# Side-chain substitutions in a minibinder for a peptidyl-prolyl isomerase

A site that mixes aromatic side chains, exposed backbone and charged groups poses a problem of balance: a binder must cover nonpolar surface while compensating the polar groups that it removes from water. The target here was a peptidyl-prolyl cis-trans isomerase from Actinomycetes, possibly a single domain of the protein, and the binder was a helical minibinder of 90 residues. Nothing was measured experimentally; all structures and binding effects were predicted by computation.

Target sequence: MENMNVSGEFGRKPTLEFTDSTPSDELLVEVLHEGDGQVVEPGDTIHCHYLGQVWDGNVFDNSYDRGAPLSFQIGVGMVIPGWDEGLVGKRVGDRVLLSIPAELGYGERGVPQAGIPGGATLVFVTDILGVN

Starting binder sequence: DEEVERLKRELDELYERILEILRELGFREPGEIRFGPAPFEDMKEAIEENPDISEEEARRAIEELRRIFLRARRIRKFLRRKKREEERRR

Predicted starting complex, target first:
Amino acid sequence: MENMNVSGEFGRKPTLEFTDSTPSDELLVEVLHEGDGQVVEPGDTIHCHYLGQVWDGNVFDNSYDRGAPLSFQIGVGMVIPGWDEGLVGKRVGDRVLLSIPAELGYGERGVPQAGIPGGATLVFVTDILGVN
Amino acid sequence: DEEVERLKRELDELYERILEILRELGFREPGEIRFGPAPFEDMKEAIEENPDISEEEARRAIEELRRIFLRARRIRKFLRRKKREEERRR
Repeated sequence: MENMNVSGEFGRKPTLEFTDSTPSDELLVEVLHEGDGQVVEPGDTIHCHYLGQVWDGNVFDNSYDRGAPLSFQIGVGMVIPGWDEGLVGKRVGDRVLLSIPAELGYGERGVPQAGIPGGATLVFVTDILGVN
Repeated sequence: DEEVERLKRELDELYERILEILRELGFREPGEIRFGPAPFEDMKEAIEENPDISEEEARRAIEELRRIFLRARRIRKFLRRKKREEERRR
């Protein structure tokens, strides 16, 4: 993805480096590692490790340090819209890089108590571990 | 246009309703629930783990939260489609 780099292997906590402070105002999705597993369909319950970071800012969340993946239903509005749009159609085993503008993330309100200001563009690295 | 602005206000109202539901259940501070990329699941887990919330209260609250999230999804999809249509008009 332009203006940033991701280090680390599928399944392990990544590190993000930004080379420009100006994010895209559109959802950008890049598969950093291609899996060969089941395709994610709307309504599936999937299991993911992830790291979320404000563009050129702080890591605000990650599942790697908690030692447990997040499980949730995809494609039905139970996650931030950038995840619904970015992860449906991906495969188990994919590492997906998501650049998520605020309208598809936490909006103008943000989550200030979690270090996510209003209007923030978010970057997620998401490892799709399984589908039930 | 007027429909877009009305739906944006409805999204704000849905957000406020979420906060109200959480407050009614005894979650006083915004930081008492960690919000990651799956906020519905985060709320559901927090509600289900709270010993001061009965199973019936939890079920009703989670059901209402689910409806709010589904409505918000429909609104966001509509607004995104309208934004794309406006970008194509010249």

In the starting model, the binder met the target mainly through the loop after its first helix, the beginning of its second helix and one face of its third. Each trial altered the best binder available at that point, called the parent sequence, and was compared with it.

Trial 1. In E16P/R34G, the original E16 of helix 1 had no steady target contact, while R34 in the loop formed a salt bridge with target D61 near the like charge of target R66. With both substitutions in place, predicted binding stayed about level, and the parent sequence was kept. G34 made no lasting contact and binder D12 lost its salt bridge to target R109, but binder F35 gained a backbone hydrogen bond to target Y106 and packing against target A114. These changes may have offset one another.

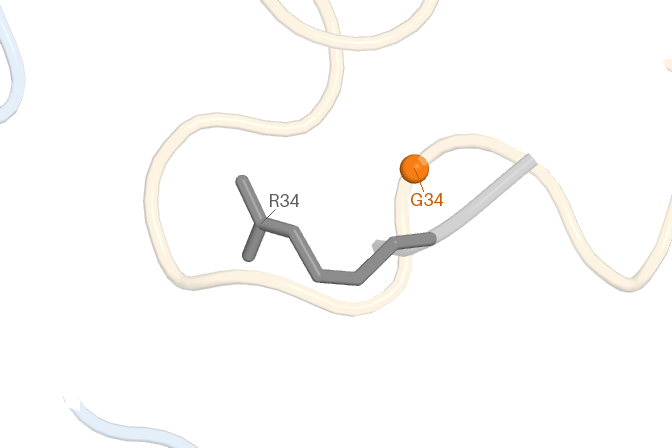
R34G is shown with the old binder laid onto the new pose, the old side chain gray and the new one orange; target residues, blue in close-ups, are too distant to be drawn here. Each close-up shows one of several predicted models, with close polar atoms joined by dashes; some don't hold up in repeat predictions, and the text doesn't count them.

Trial 2. The binder was changed by R23E/P37K. R23 in helix 1 had no regular partner, whereas the loop residue P37 lay against target Y50, I80, W83 and F124 and shared a backbone hydrogen bond with that I80. What followed for predicted binding was severe impairment. No reliable bound arrangement emerged, plausibly because a charged lysine suited the nonpolar pocket poorly, although this trial did not separate the substitutions.

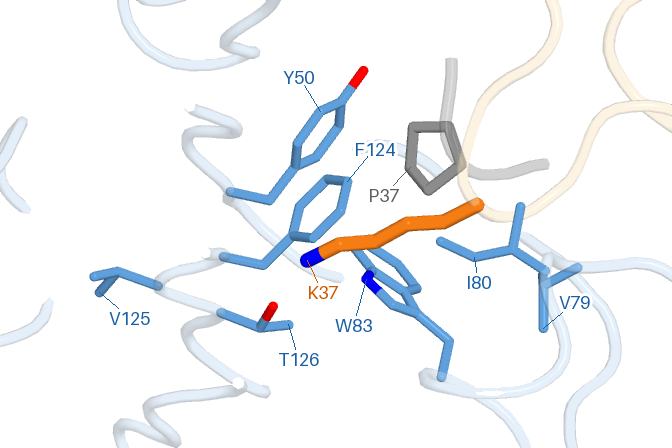
P37K is shown with the variant laid onto the earlier pose, near target Y50, I80, W83 and F124.

Trial 3. P39L/F69R replaced a helix 2 proline that grazed target M78, V79 and I80, and a helix 3 phenylalanine that rested on target M78. The binder bearing this pair was predicted to engage the target far less tightly than the parent sequence did, and could not be placed with confidence. A charge beside methionine or a bulkier residue early in helix 2 could have been responsible.

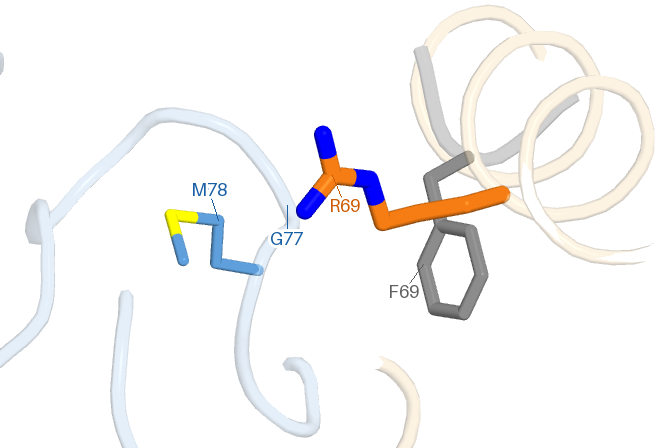
F69R is shown beside target G77 and M78.

Trial 4. G36P/R80M altered a loop glycine whose backbone hydrogen-bonded to target Y106, and a helix 3 arginine that paired with target E85 and leaned on target L104. The modelled association seemed to deteriorate sharply, leaving no dependable complex. Proline lacks an amide hydrogen and cannot adopt many conformations open to glycine, so it may have distorted the loop, though the loss of arginine could also have contributed.

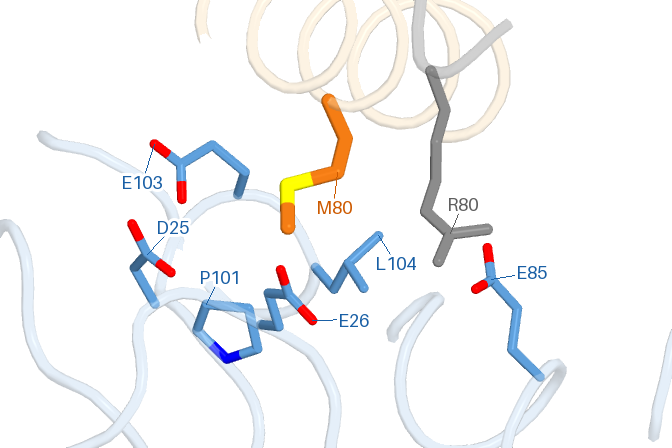
R80M is shown with target residues including E85, E103 and L104.

Trial 5. Y15N/R80I replaced the helix 1 tyrosine lying against target R109 and the arginine contacting target E85 and L104. With these in place, computed binding stayed roughly level, and neither was carried forward. N15 only brushed target R109, and binder D12 lost its salt bridge there. However, binder I80 still packed against target L104, binder R84 paired with target E85, and binder P39 met target V79, which probably compensated.

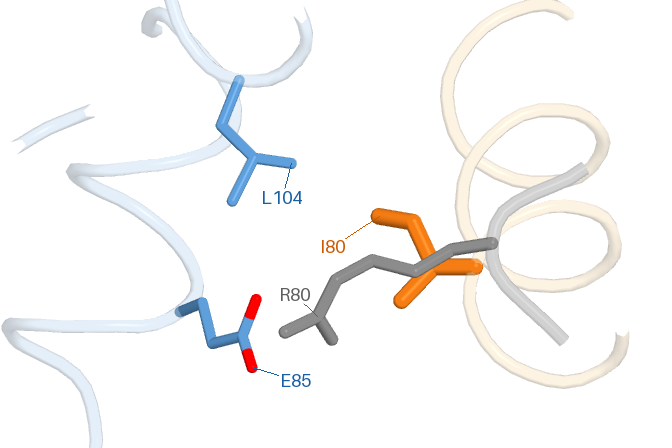
R80I is shown beside target E85 and L104.

Trial 6. The binder was changed by P37K alone, at the proline enclosed by target Y50, I80, W83 and F124. The predicted consequence was a large impairment of binding, again without a credible bound structure. This substitution was therefore sufficient to account for trial 2, presumably because lysine brought a charge to the pocket and removed the ring that constrained the loop.

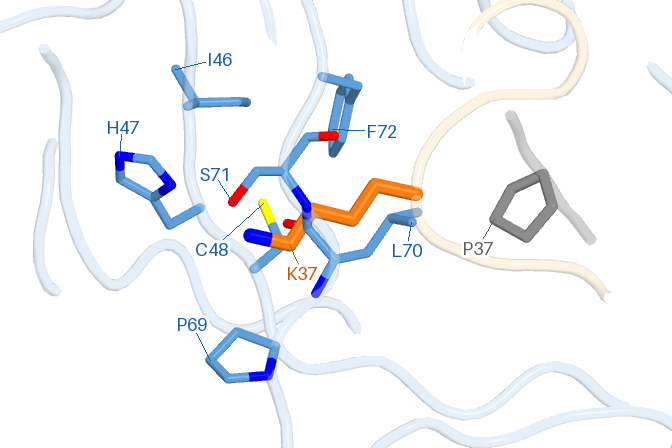
P37K is shown with the variant laid onto the earlier pose, near target residues including I46, C48, L70 and F72.

Trial 7. R80L exchanged only the arginine that bridged to target E85 and packed against target L104. The binder bearing it was expected to engage the target less tightly than the parent sequence did. Leucine formed no salt bridge and scarcely reached target L104. Comparison with trial 5 suggested that a nonpolar residue was tolerated here when the packing survived and other contacts compensated.

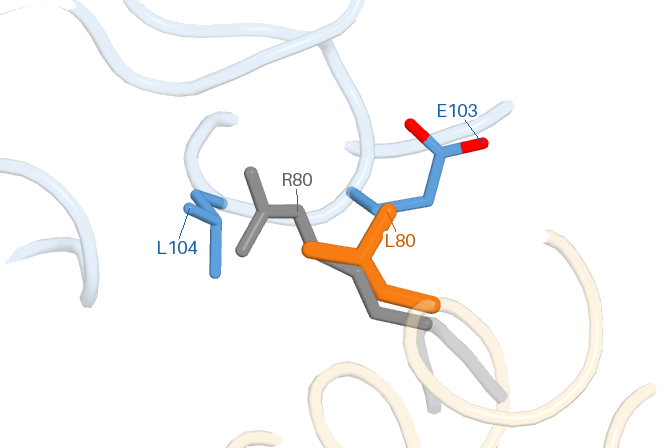
R80L is shown with the old binder laid onto the new pose, beside target E103 and L104.

Trial 8. F69Y added a hydroxyl to the ring resting on target M78. With it, the modelled association seemed to improve, and the variant became the parent sequence. Y69 kept the methionine contact, binder R73 gained a hydrogen bond to the backbone of target V79, and binder R34 packed against target D61. Packing against target I80 passed from binder P37 to P39, and the binder's D12 salt bridge disappeared. The hydroxyl had no evident partner, so the benefit may have come from a small resettling of the interface.

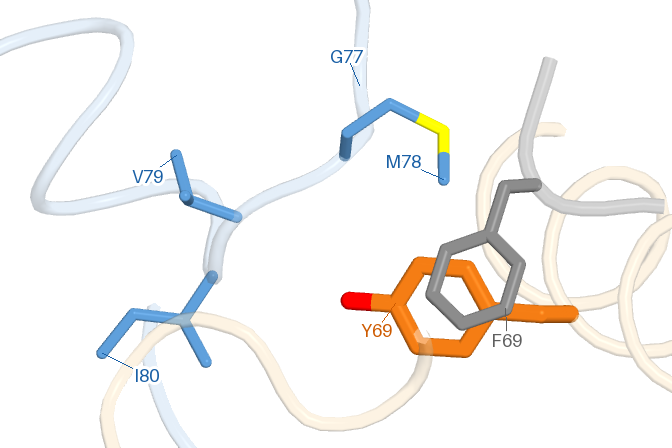
F69Y is shown with target G77, M78, V79 and I80.

Trial 9. F35Y added a hydroxyl to a loop phenylalanine that touched target V111 and A114. With it in place, predicted binding fell. Y35 retained only the valine contact, while binder P30 and P39 lost their packing against target Q113 and I80, respectively, although the binder's D12 salt bridge returned. This nonpolar patch probably accommodated the longer, more polar side chain poorly.

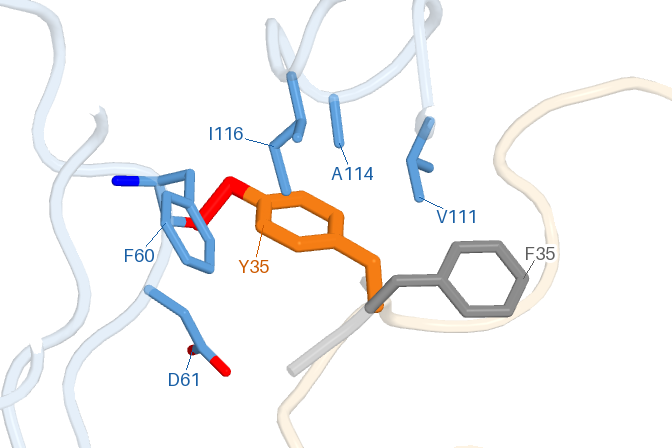
F35Y is shown with target residues including V111, A114 and I116.

Trial 10. The binder was changed by P37I, at the proline seated against target Y50, W83 and F124 and hydrogen-bonded to the backbone of target I80. What followed was severe impairment of computed binding, with no trustworthy placement on the target. Since isoleucine fared as lysine had, hydrophobicity alone appeared insufficient. The compact ring and restricted backbone of proline were the likely requirements.

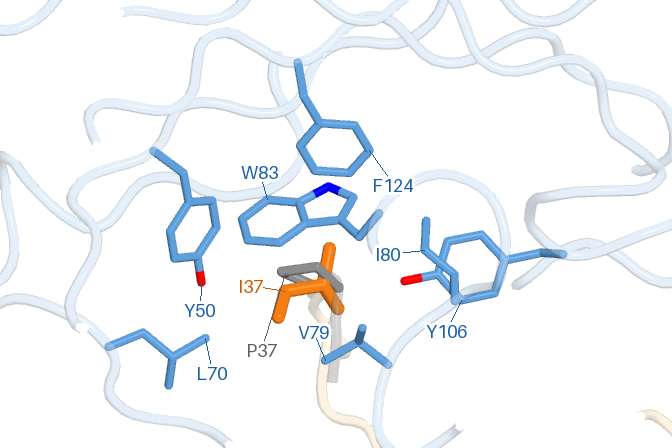
P37I is shown among target residues including Y50, I80, W83 and F124.

Trial 11. P30D/R73E replaced a loop proline touching target Q113 and a helix 3 arginine. That arginine hydrogen-bonded to the target backbone at G77 and V79, packed against target G77 and P81, and paired with target D84. The binder bearing both substitutions was predicted to engage the target more tightly than the parent sequence did, and succeeded it. D30 had no steady contact, and E73 merely grazed target G77 and P81. Binder R80 lost its salt bridge but took over packing against target P81 from binder R76 and hydrogen-bonded to the backbone of target E103. These contacts did not readily explain the gain.

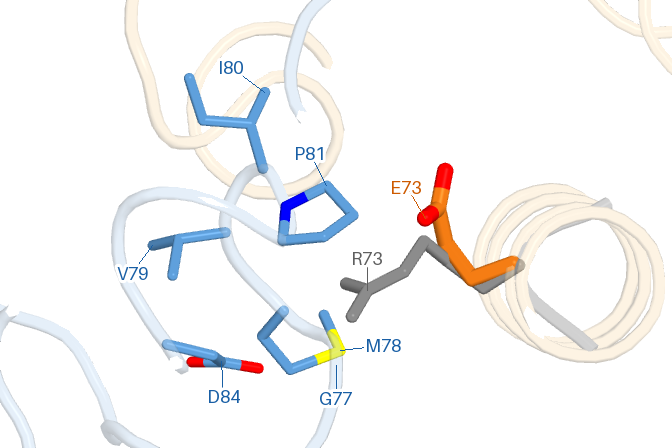
R73E is shown with target residues including G77, V79, P81 and D84.

Trial 12. In E29H/R34K/R80A, the original loop residue E29 skimmed target Q113, R34 contacted target Y50, D61 and R66, and R80 lay against target P81, E103 and L104. The modelled association seemed to deteriorate greatly. H29 and K34 made no persistent contacts, and A80 hardly reached target E103 and L104, although binder R84 paired with target E85. Because removal of R34 had been tolerated in trial 1, lost packing at binder position 80 was a likely cause, but it was not isolated.

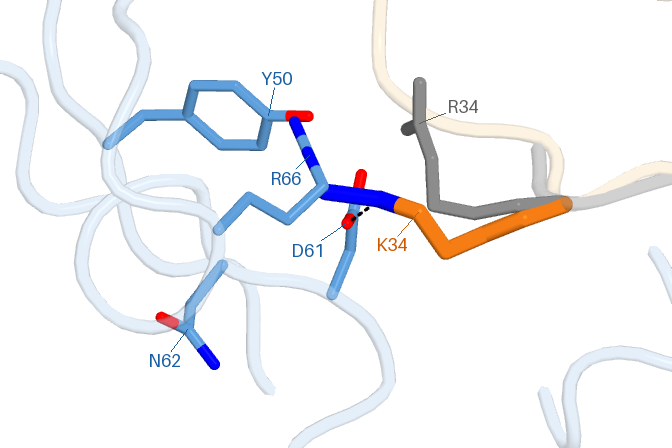
R34K is shown with target Y50, D61, N62 and R66.

Trial 13. M43L/Y69F/E73F changed a helix 2 methionine with no steady target contact, the tyrosine on target M78, and the glutamate grazing target G77 and P81. With these in place, predicted binding rose, and the variant became the parent sequence. L43 made no regular contact, F69 stayed on target M78, and F73 lay across target G75, V76 and G77. Binder P39, E41 and R80 gained contacts with target V79, F72 and E85, respectively. An aromatic face plausibly suited the exposed, glycine-rich target loop better than a carboxylate did, although the gain belonged to the set as a whole.

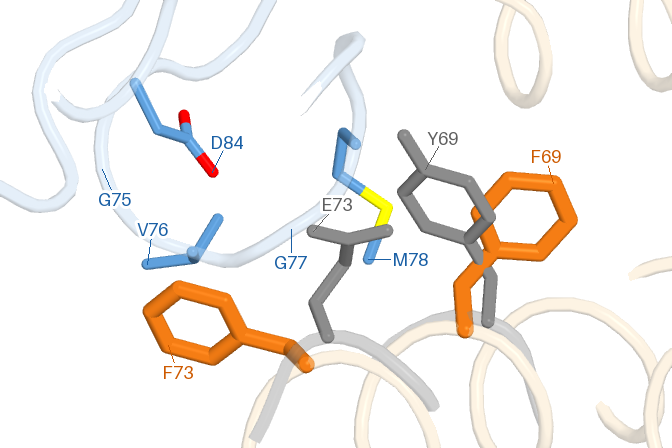
E73F and Y69F are shown with the old binder laid onto the new pose, beside target G75, V76, G77, M78 and D84.

Trial 14. The binder was changed by D30N/G36L/F69I, at residues that respectively brushed target Q113, hydrogen-bonded to target Y106 and rested on target M78. Predicted binding was greatly impaired, and no convincing complex was obtained. As in trial 4, replacing glycine may have disrupted the loop beside binder P37, but loss of the aromatic ring was another possible cause.

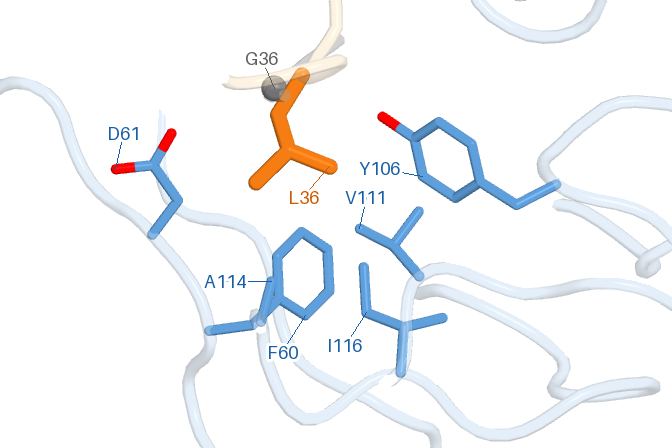
G36L is shown with target residues including F60, Y106, V111 and I116.

Trial 15. R34L/A38S/K83I replaced the arginine paired with target D61, a loop alanine against target F72, and a helix 3 lysine paired with target E103. The resulting binder was expected to engage the target less tightly than the parent sequence did. L34 met target Q113, S38 hydrogen-bonded to the backbone of target M78, and I83 had no steady partner. Binder P39 gained packing against target I80, while binder D12 lost its salt bridge. The new contacts apparently did not repay the combined loss of ion pairs and alanine packing.

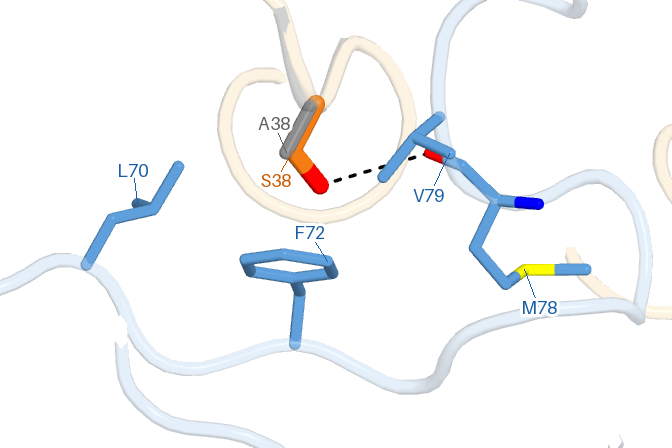
A38S is shown with target L70, F72, M78 and V79.

Trial 16. R66T/F73K altered helix 3, where binder R66 lightly touched target Q73 and M78, and binder F73 covered target G75 to G77. The computed association seemed to deteriorate markedly. T66 had no stable contact, while K73 hydrogen-bonded to the backbone of target V76 and packed only against target G77. Binder E16 and R76 gained contacts with target R109 and P81, respectively. Reduced coverage of the target loop may have outweighed these additions, though R66T could have shared responsibility.

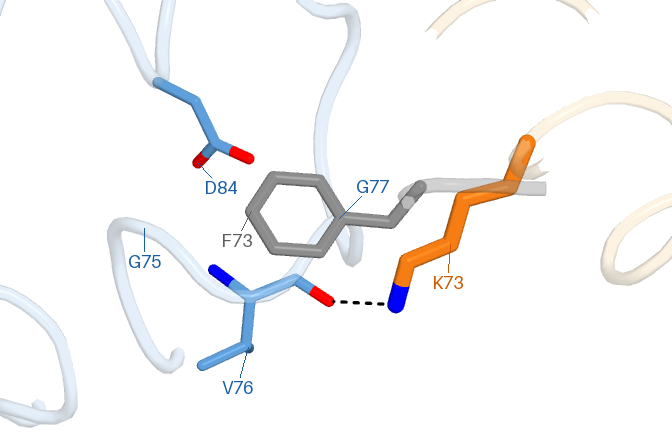
F73K is shown with target G75, V76, G77 and D84.

Trial 17. K83H replaced the lysine that formed a salt bridge with target E103. With it in place, predicted binding stayed about level, and the parent sequence was retained. H83 made no sustained contact, suggesting that the ion pair contributed little, as is common when water competes for both charges.

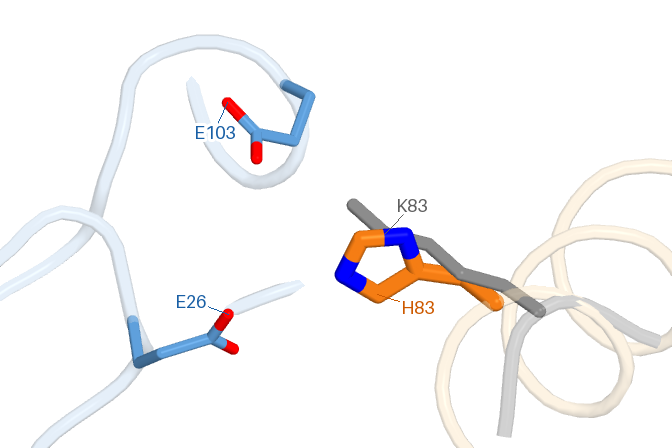
K83H is shown with target E26 and E103.

Trial 18. The binder was changed in helix 3 by R59E/F69I/F73E. R59 had no steady target contact, F69 rested on target M78, and F73 spanned target G75 to G77. What followed for modelled binding was severe impairment. E59 found no partner, I69 still touched target M78, and E73 packed only against target G77. The binder's loop gained contacts with target Y50, I80 and V111, but binder P39 and R84 lost theirs with target V79 and E85. Glutamate at position 73 had accompanied an improvement in trial 11, when position 69 was aromatic, so losing both rings was a plausible but unisolated cause.

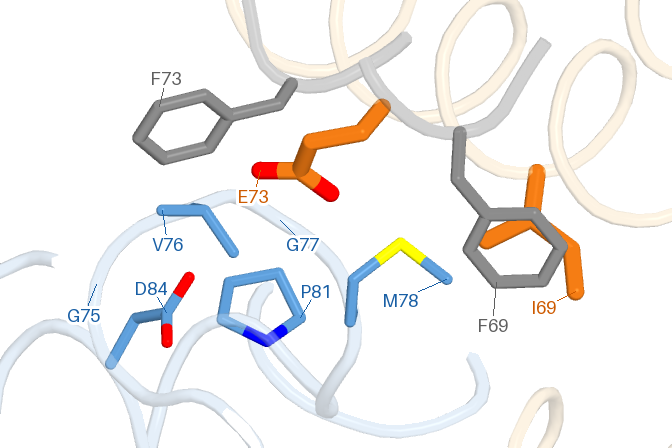
F73E and F69I are shown with target G75, V76, G77, M78, P81 and D84.

The best design was the parent sequence established in trial 13. It differed from the start by P30D/M43L/R73F, position 69 having returned to phenylalanine. Its predicted binding was far better than that of the starting design, and its interface was modelled with confidence.

Final binder sequence: DEEVERLKRELDELYERILEILRELGFREDGEIRFGPAPFEDLKEAIEENPDISEEEARRAIEELRRIFLRAFRIRKFLRRKKREEERRR

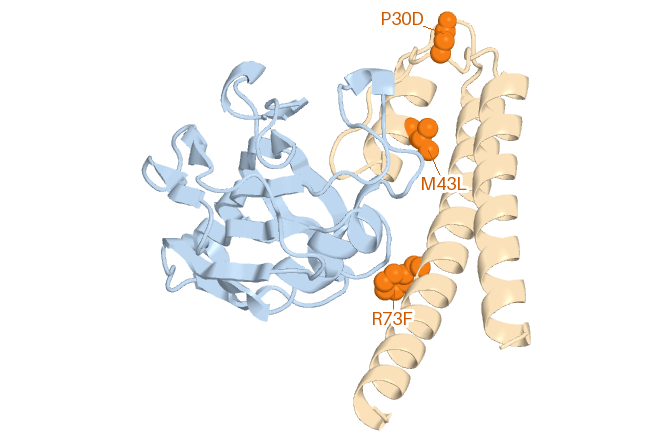
The whole final complex is shown with the target pale blue, the binder pale orange and the side chains that differ from the start as orange spheres.

The predictions most clearly favored proline at binder position 37, seated among target Y50, W83 and F124 with its backbone bonded to target I80. Beside it, they favored phenylalanine over tyrosine at position 35 and, on the evidence of combined substitutions, glycine at 36. Binder A38, P39, F40 and E41 extended the modelled interface over target F72, M78 and V79.

Along binder helix 3, the favored designs had an aromatic residue at position 69 against target M78, phenylalanine at 73 across target G75 to G77, and arginine at 80, able both to pack against target L104 and to make polar contacts. The salt bridges of binder D12, R34 and K83 appeared more dispensable. The predictions argued against replacing the pocket proline and, less conclusively, against crowding the neighboring glycine, exchanging the helix 3 rings for charged or aliphatic side chains, and giving up the packing at position 80.